# Shaping a Nanobody Against a Myxococcus DUF2378 Protein

The target is a DUF2378 family protein from Myxococcus, or possibly one domain of it. The site is mostly helical, mixing nonpolar side chains with charged ones.

Target sequence: METLEPKLVQGVTIQGLFDIALKERLSEGAWRALSAGGLDRSRPVRPTYPVATWLRWQNIVLRDLWPDAPLDEAWRRLGHTVMEGLLATVLGRMLGVGARALGPQFALAKLDHAFPGTGNYIRSHVRPVAPCRAELWLSDLNDRPTYYVGVLEAVLLLAGATSPRCTLLCREGDSGTYLLEWSV

Starting nanobody: QVQLQESGGGTVQPGGSLKLSCSAAPEDGTFVLNMGWFRQAPGQEREFVAGILLISRETYYADSVKGRFTISRDNAMNAVYLQMNSVKAEDTAVYYCAADPTLKNGKLGPDADYWGQGTQVTVSS

This is the structural model for those sequences.
Amino acid sequence: METLEPKLVQGVTIQGLFDIALKERLSEGAWRALSAGGLDRSRPVRPTYPVATWLRWQNIVLRDLWPDAPLDEAWRRLGHTVMEGLLATVLGRMLGVGARALGPQFALAKLDHAFPGTGNYIRSHVRPVAPCRAELWLSDLNDRPTYYVGVLEAVLLLAGATSPRCTLLCREGDSGTYLLEWSV
Amino acid sequence: QVQLQESGGGTVQPGGSLKLSCSAAPEDGTFVLNMGWFRQAPGQEREFVAGILLISRETYYADSVKGRFTISRDNAMNAVYLQMNSVKAEDTAVYYCAADPTLKNGKLGPDADYWGQGTQVTVSS
């Protein structure tokens, strides 16, 4: 752990969400709030963004899309939407093909190395429990545990699973551990 | 490449019900993020009916069918279904399954990458 290292997320994640998944879904008020928060759709997406900026944009989006949903459910839906947008990018589609070729257990084992959603700061560790069951630890949830429920459900679907189920087992500081169960 | 195959079309009386099915066969293992249905009556433009997303399973409908039609998706079967209830004469059309491997503008549009050959639905007494 190095001091002063900025925590970053990859721009392909921003591209997938704002240029593709949400292009026709957000209100004008939400687009204005995002613009005021530094999102510039007139220019190419940057390679990386500060995580704090990404989190502020996420809060604007979930309040616009699901203002009446419980917060935990809104975060889960955002996890799905972010992953749908990522899959629509060239890089994301290539990663999805790779994840499907690997299958659920190996795709989960590659998570912090292969998927842009972990940025430069999130570590992950998977412990297989059974052929269709695993425990997965994430080092930093940024206080969004159900966002990662949504993301992990999407990763399992990418990898060829059916009926994914993701349950938060515990939290410790910034980290969390999930139980993942699926069918093939 | 994605091949789409529709089934379930036929003749139904006004007020009746019919279920259409569409199966997708992606050749390269890639996902079809957006699937749904369009329809075209003689002399009319092809119009959107309903769509559904792969991951979130969010559904969206044309105003003319809301409350009467339900779209659903079976990811294990790679299939989408359109349950048509309370059908009206104006529902008579060729129904086309459509799919996009990408979201494009977030919703399925007339620029969809893949189309089925269509299945006839006729609402007739």

Numbering runs sequentially along each chain and follows no antibody scheme. At the start, the binder's CDR2 loop lies against the target helix bearing H80 and E84, CDR1 reaches target L87 and L158, and CDR3 meets target A21 and A88. Every structure here is predicted, and every verdict on binding is computed from those structures rather than measured. Each trial makes swaps in the incumbent, the best design so far, and is judged against it.

## Trial 1: L53V

Q: What happens when L53V shortens a leucine in CDR2?

A: Computed binding goes down, so the starting design stays. Valine rests against target E84 as leucine did, but the backbone hydrogen bond from binder I55 to E84 disappears. Valine branches close to the backbone, which may nudge the loop out of position.

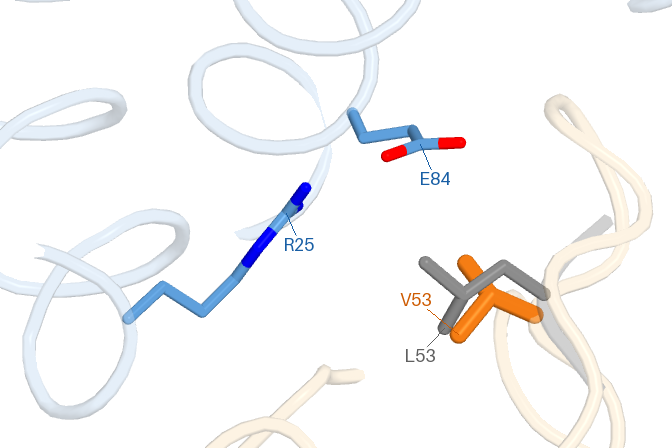
L53V near target R25 and E84, with the old side chain gray, the new one orange and target residues blue. These views use one predicted model apiece and draw its polar contacts as dashes; the discussion ignores those that don't recur across predictions.

## Trial 2: L103V

Q: How does the same shortening fare in CDR3, as L103V?

A: Computed binding holds about level, and the swap is not kept. Leucine lies against target A21 and E84, whereas valine only grazes I20, E84 and A88. Binder L33 loses target A88, and the I55 backbone bond to E84 vanishes again, so that bond alone probably cannot explain trial 1.

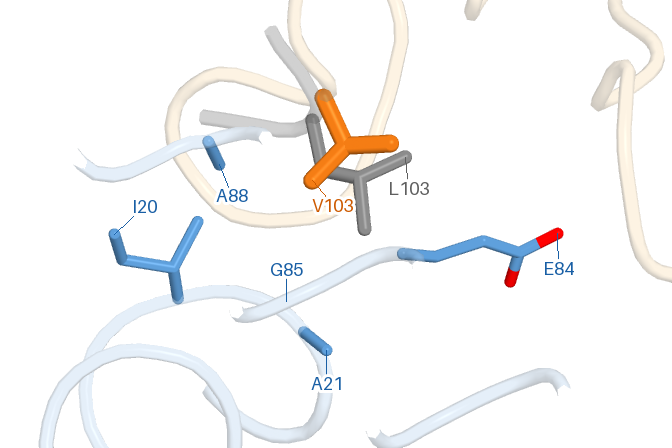
L103V beside target I20, A21, E84 and A88.

## Trial 3: I55T

Q: I55T trades a CDR2 isoleucine for a smaller, polar residue. What follows?

A: Computed binding goes down sharply, and the incumbent stands. Isoleucine nestles among target H80, M83, E84, A154 and L157, a largely nonpolar pocket. The variant cannot be placed reliably, so its contacts are unknown, but threonine plausibly underfills the pocket and brings a hydroxyl that is costly to bury.

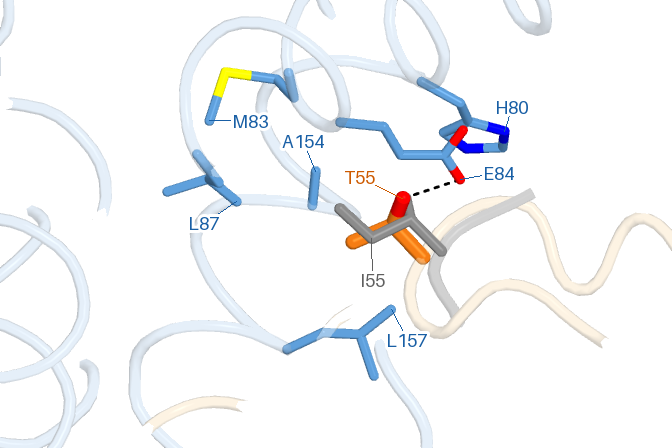
I55T among target H80, M83, E84, A154 and L157.

## Trial 4: L33K and I55R

Q: What do positive charges do, with L33K in CDR1 and I55R in CDR2?

A: They send computed binding far down, and both are discarded. Binder L33 had covered target L87 and A88, and I55 had occupied its pocket; now no dependable pose emerges. Burying charge against these nonpolar surfaces is probably expensive, even with target E84 nearby, though the effects of the swaps cannot be separated.

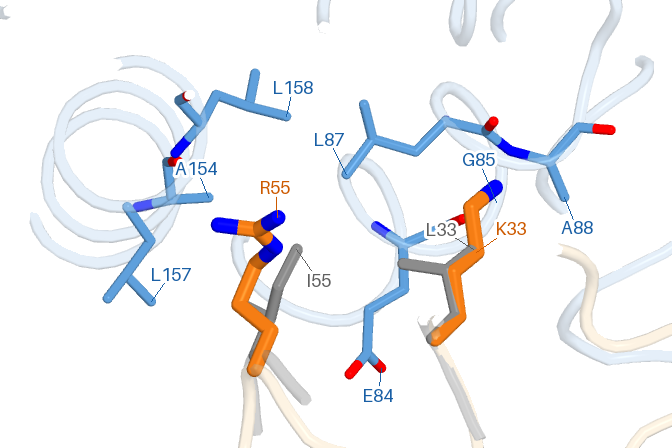
I55R and L33K laid onto the earlier design's pose, near target E84, L87, A88 and L157.

## Trial 5: L53Q

Q: Suppose CDR2 takes a polar amide through L53Q. Which way does the prediction move?

A: Computed binding goes down, and leucine stays. Glutamine keeps the contact with target E84, but binder S56 comes away from target H80. As with valine, the loss appears at a neighbor, suggesting that position 53 helps seat the whole loop.

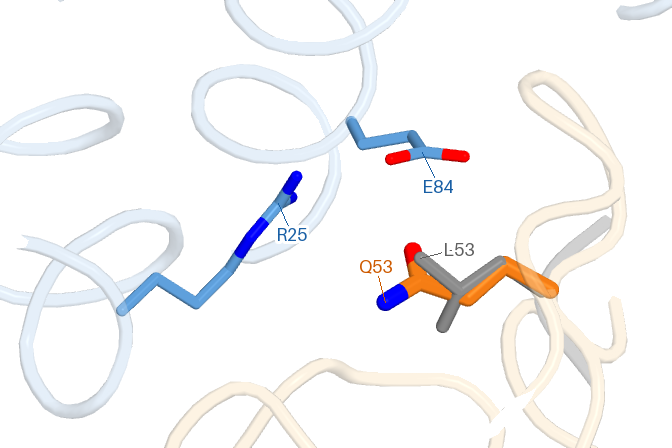
L53Q beside target R25 and E84.

## Trial 6: I55Y

Q: What about a large aromatic side chain in CDR2, with I55Y?

A: Down goes computed binding, by a wide margin, and the incumbent remains. Isoleucine's fit against target M83, A154 and L157 gives way to an uncertain placement of the binder. Tyrosine's rigid ring and hydroxyl may be more than this pocket can house.

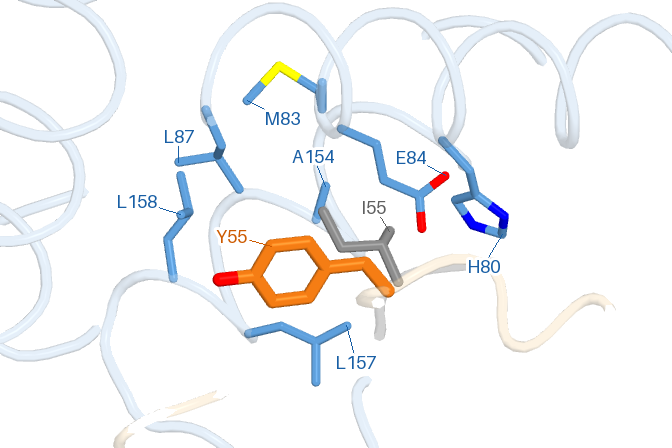
I55Y laid onto the earlier design's pose, among target H80, M83, A154 and L157.

## Trial 7: T30K and I55L

Q: T30K adds a charge to CDR1, while I55L only moves a branch in CDR2. How does the pair do?

A: Computed binding goes down, and neither swap is kept. Leucine retains most of the pocket and the backbone bond to target E84, but both it and binder S56 lose target H80. Binder position 30 stays peripheral, brushing target R100 instead of R93 and V97. New contacts from binder E58 to target R25 and from binder L103 to target A88 do not compensate. Losing H80 is a plausible cause, although T30K may contribute.

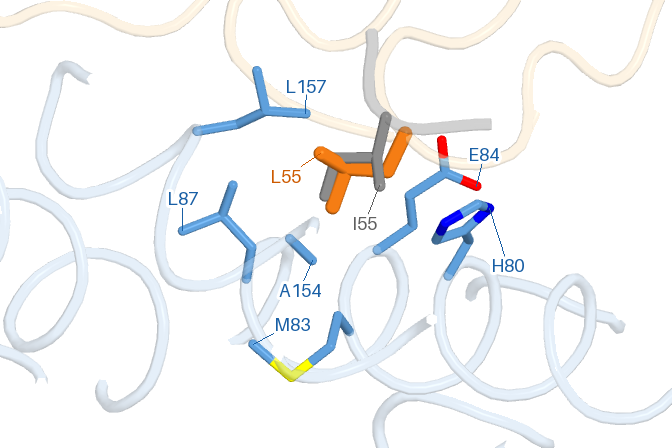
I55L among target H80, M83, E84, A154 and L157.

## Trial 8: D28P and L53F

Q: What comes of a proline in CDR1, D28P, together with a ring in CDR2, L53F?

A: Computed binding goes up, and this variant becomes the incumbent. Binder D28 had skimmed target V97, while proline has no lasting contact. F53 leans on target R25, where leucine had leaned on E84. Elsewhere, binder F31 gains target R93, binder E58 hydrogen-bonds to target W66, and framework M77 meets target L157. Aromatic rings pair well with arginine, and proline may stiffen CDR1, but neither swap can claim the gain alone.

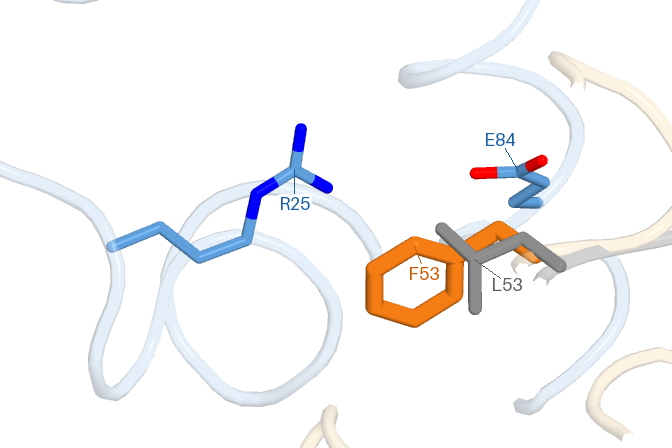
L53F beside target R25 and E84.

## Trial 9: L33F

Q: How does leucine to phenylalanine play out in CDR1, as L33F?

A: Here computed binding goes down, so L33 stays. Leucine spans target L87 and A88, but the ring touches only L87, and binder F31 loses target L87 and R93. The extra bulk seems to displace a useful neighbor.

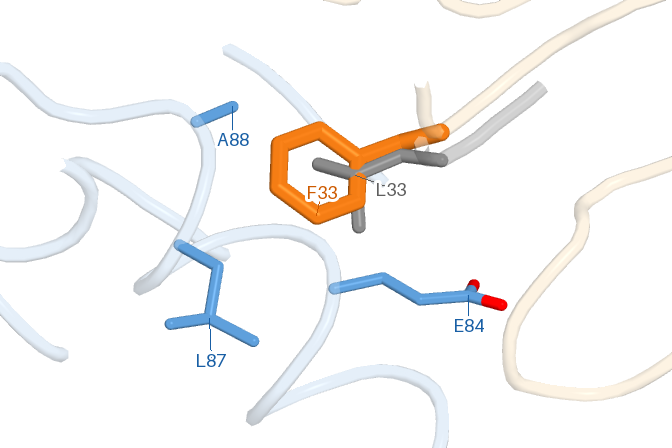
L33F near target E84, L87 and A88.

## Trial 10: F31Y

Q: F31Y adds a hydroxyl to a CDR1 ring. What is the effect?

A: Computed binding is essentially unchanged, and the incumbent keeps F31. Phenylalanine lies across target L87, R93, G96, V97 and L158. Tyrosine gives up V97 and adds a hydrogen bond to the L87 backbone. That bond may merely repay the cost of taking the hydroxyl out of water.

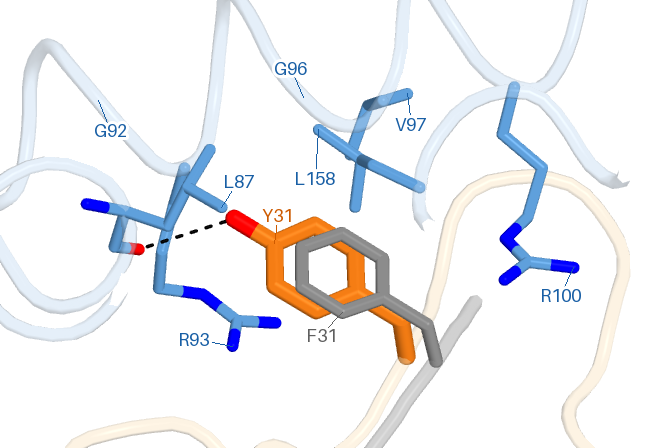
F31Y among target L87, R93, G96, V97 and L158.

## Trial 11: L54I and L103F

Q: Where do L54I in CDR2 and the bulkier L103F in CDR3 take the design?

A: Computed binding goes down steeply, and both are dropped. Binder position 54 hardly reaches target E84 with either residue. F103 keeps leucine's contacts with target E84 and A88 and adds I20 and A21, while binder F31 loses target R93. The ring may tilt the binder, or isoleucine may strain CDR2; the contacts leave the size of the drop unexplained.

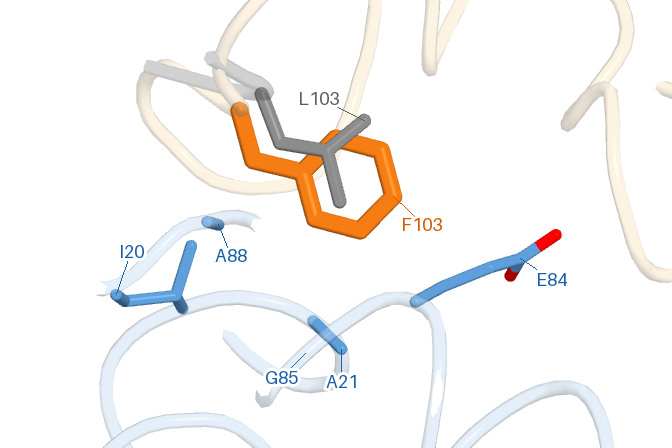
L103F beside target I20, A21, E84 and A88.

## Trial 12: N34A

Q: What if N34A trims a CDR1 asparagine back to a methyl group?

A: Computed binding goes up, and A34 joins P28 and F53 in the incumbent. Neither asparagine nor alanine touches the target consistently, and the hydrogen bond from binder E58 to target W66 is lost. Contacts do not account for this gain. Alanine perhaps lets the binder's own loops settle more favorably.

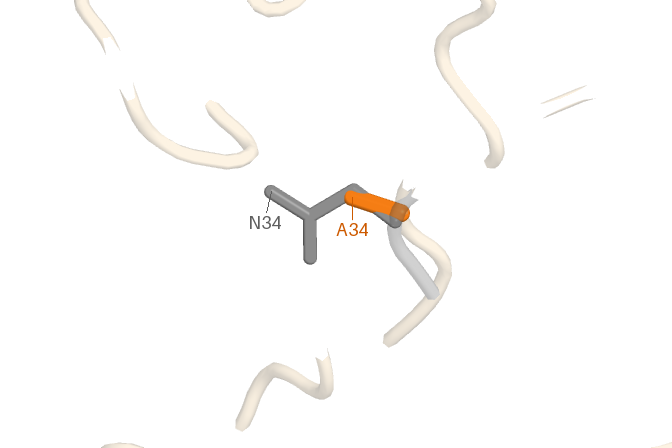
N34A, with no target residue close enough to be drawn.

## Trial 13: G29M

Q: G29M gives a CDR1 glycine a long side chain. How does that fare?

A: The swap takes computed binding down and is set aside. Methionine settles against target V97, which glycine only brushed. However, binder F31 loses target L87 and R93, and framework N75 loses its hydrogen bond to target S163. Glycine's small size or flexibility may be what allows F31 to seat fully.

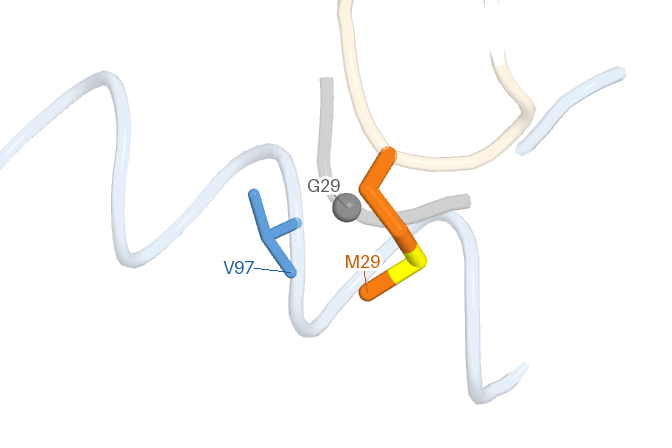
G29M beside target V97.

## Trial 14: F53Y and S56N

Q: What happens when CDR2 takes both F53Y and S56N?

A: Computed binding goes down a long way, leaving the incumbent in place. There, binder F53 now rests on target E84, while S56 touches H80 and hydrogen-bonds to E84 through both backbone and side chain. The variant yields no trustworthy pose. Asparagine may be too long to reproduce serine's bonding, but the tyrosine could also be responsible.

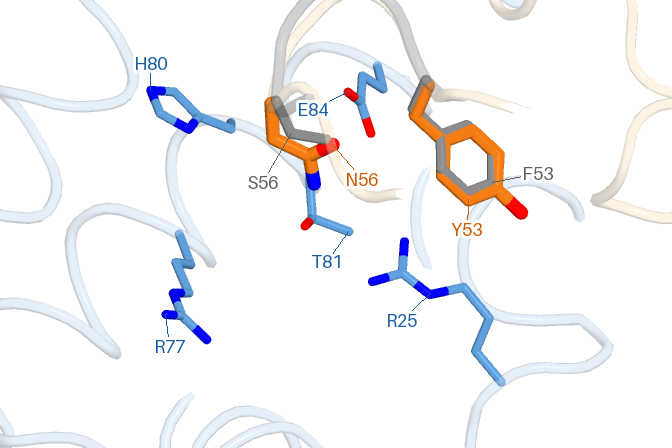
S56N and F53Y laid onto the earlier design's pose, near target R25, H80 and E84.

## Trial 15: F53Y and T102I

Q: And if F53Y is paired with T102I in CDR3?

A: Again computed binding goes down heavily, and neither is retained. Y53 still meets target E84, and I102 adds target A88 to threonine's contact with R93. Yet binder F31, N75 and M77 lose target L158, S163 and L157 respectively, suggesting a shift of the whole binder. F53Y is the common suspect in this trial and the previous one, but is not tested alone.

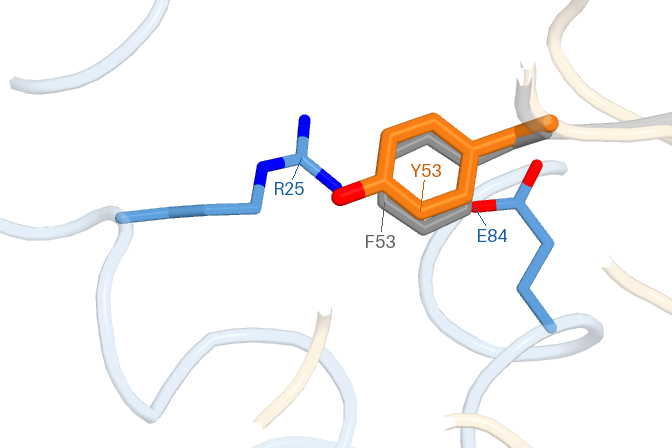
F53Y beside target R25 and E84.

## Trial 16: F31I and P110L

Q: F31I removes a CDR1 ring, and P110L replaces a CDR3 proline. What results?

A: Computed binding scarcely moves, so the incumbent stands. Isoleucine holds target G96, V97 and L158 but lacks the ring's reach to L87 and R93. Binder position 110 has no stable target contact either way. Position 31 appears to accept several hydrophobic shapes, unless P110L is masking a loss.

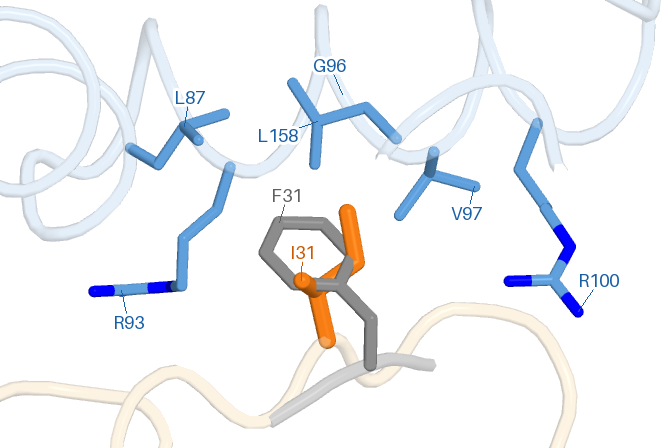
F31I among target L87, R93, G96, V97 and L158.

## Trial 17: I55F and L103Y

Q: How do rings in both CDR2 and CDR3 perform, with I55F and L103Y?

A: Computed binding goes down greatly, and the pair is rejected. The incumbent's I55 touches target H80, E84 and A154; F55 adds M83, L87, L157 and L158, with backbone hydrogen bonds to H80 and E84. Y103 exchanges target A88 for I20, A21 and E84. Binder N105 gains target E24, while binder F31 loses target R93. As in trial 11, the added contacts may reflect crowding, and either ring could be the cause.

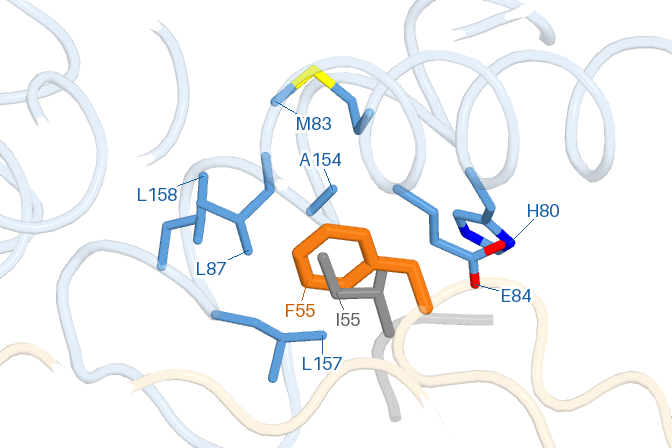
I55F among target H80, M83, E84, L87, A154 and L157.

## The resulting design

The best design overall is the incumbent from trial 12, carrying D28P, N34A and L53F. Its computed binding is far above that of the start, and its predicted interface is moderately confident.

Final sequence: QVQLQESGGGTVQPGGSLKLSCSAAPEPGTFVLAMGWFRQAPGQEREFVAGIFLISRETYYADSVKGRFTISRDNAMNAVYLQMNSVKAEDTAVYYCAADPTLKNGKLGPDADYWGQGTQVTVSS

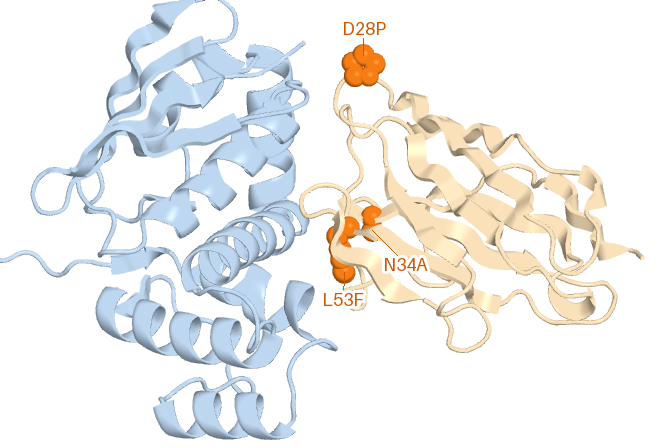
The whole final complex, with the target pale blue, the binder pale orange and side chains that differ from the start as orange spheres.

## What this target wants

The predictions favor an interface anchored by CDR2 on target H80 and E84. Binder position 55 prefers isoleucine, as every variant with a polar, charged, aromatic or differently branched residue there fares worse. Serine at 56 supplies compact hydrogen bonding to E84. At 53, phenylalanine does best, at least alongside P28, while valine and glutamine fall short of leucine.

In CDR1, the predictions favor a sizeable hydrophobic residue at 31, facing target G96 and L158, with leucine at 33, glycine at 29 and alanine at 34. CDR3 contributes T102 against target R93 and a modest aliphatic residue at 103 near target A88. Framework N75, A76 and M77 extend the interface to target S163, T162 and L157.

The models argue against charge on the nonpolar patches and extra bulk at binder positions 29 and 33. Paired swaps also cast doubt on tyrosine at 53 and rings at 103. Above all, added contacts do not guarantee better computed binding, especially when they come with lost contacts elsewhere in the binder.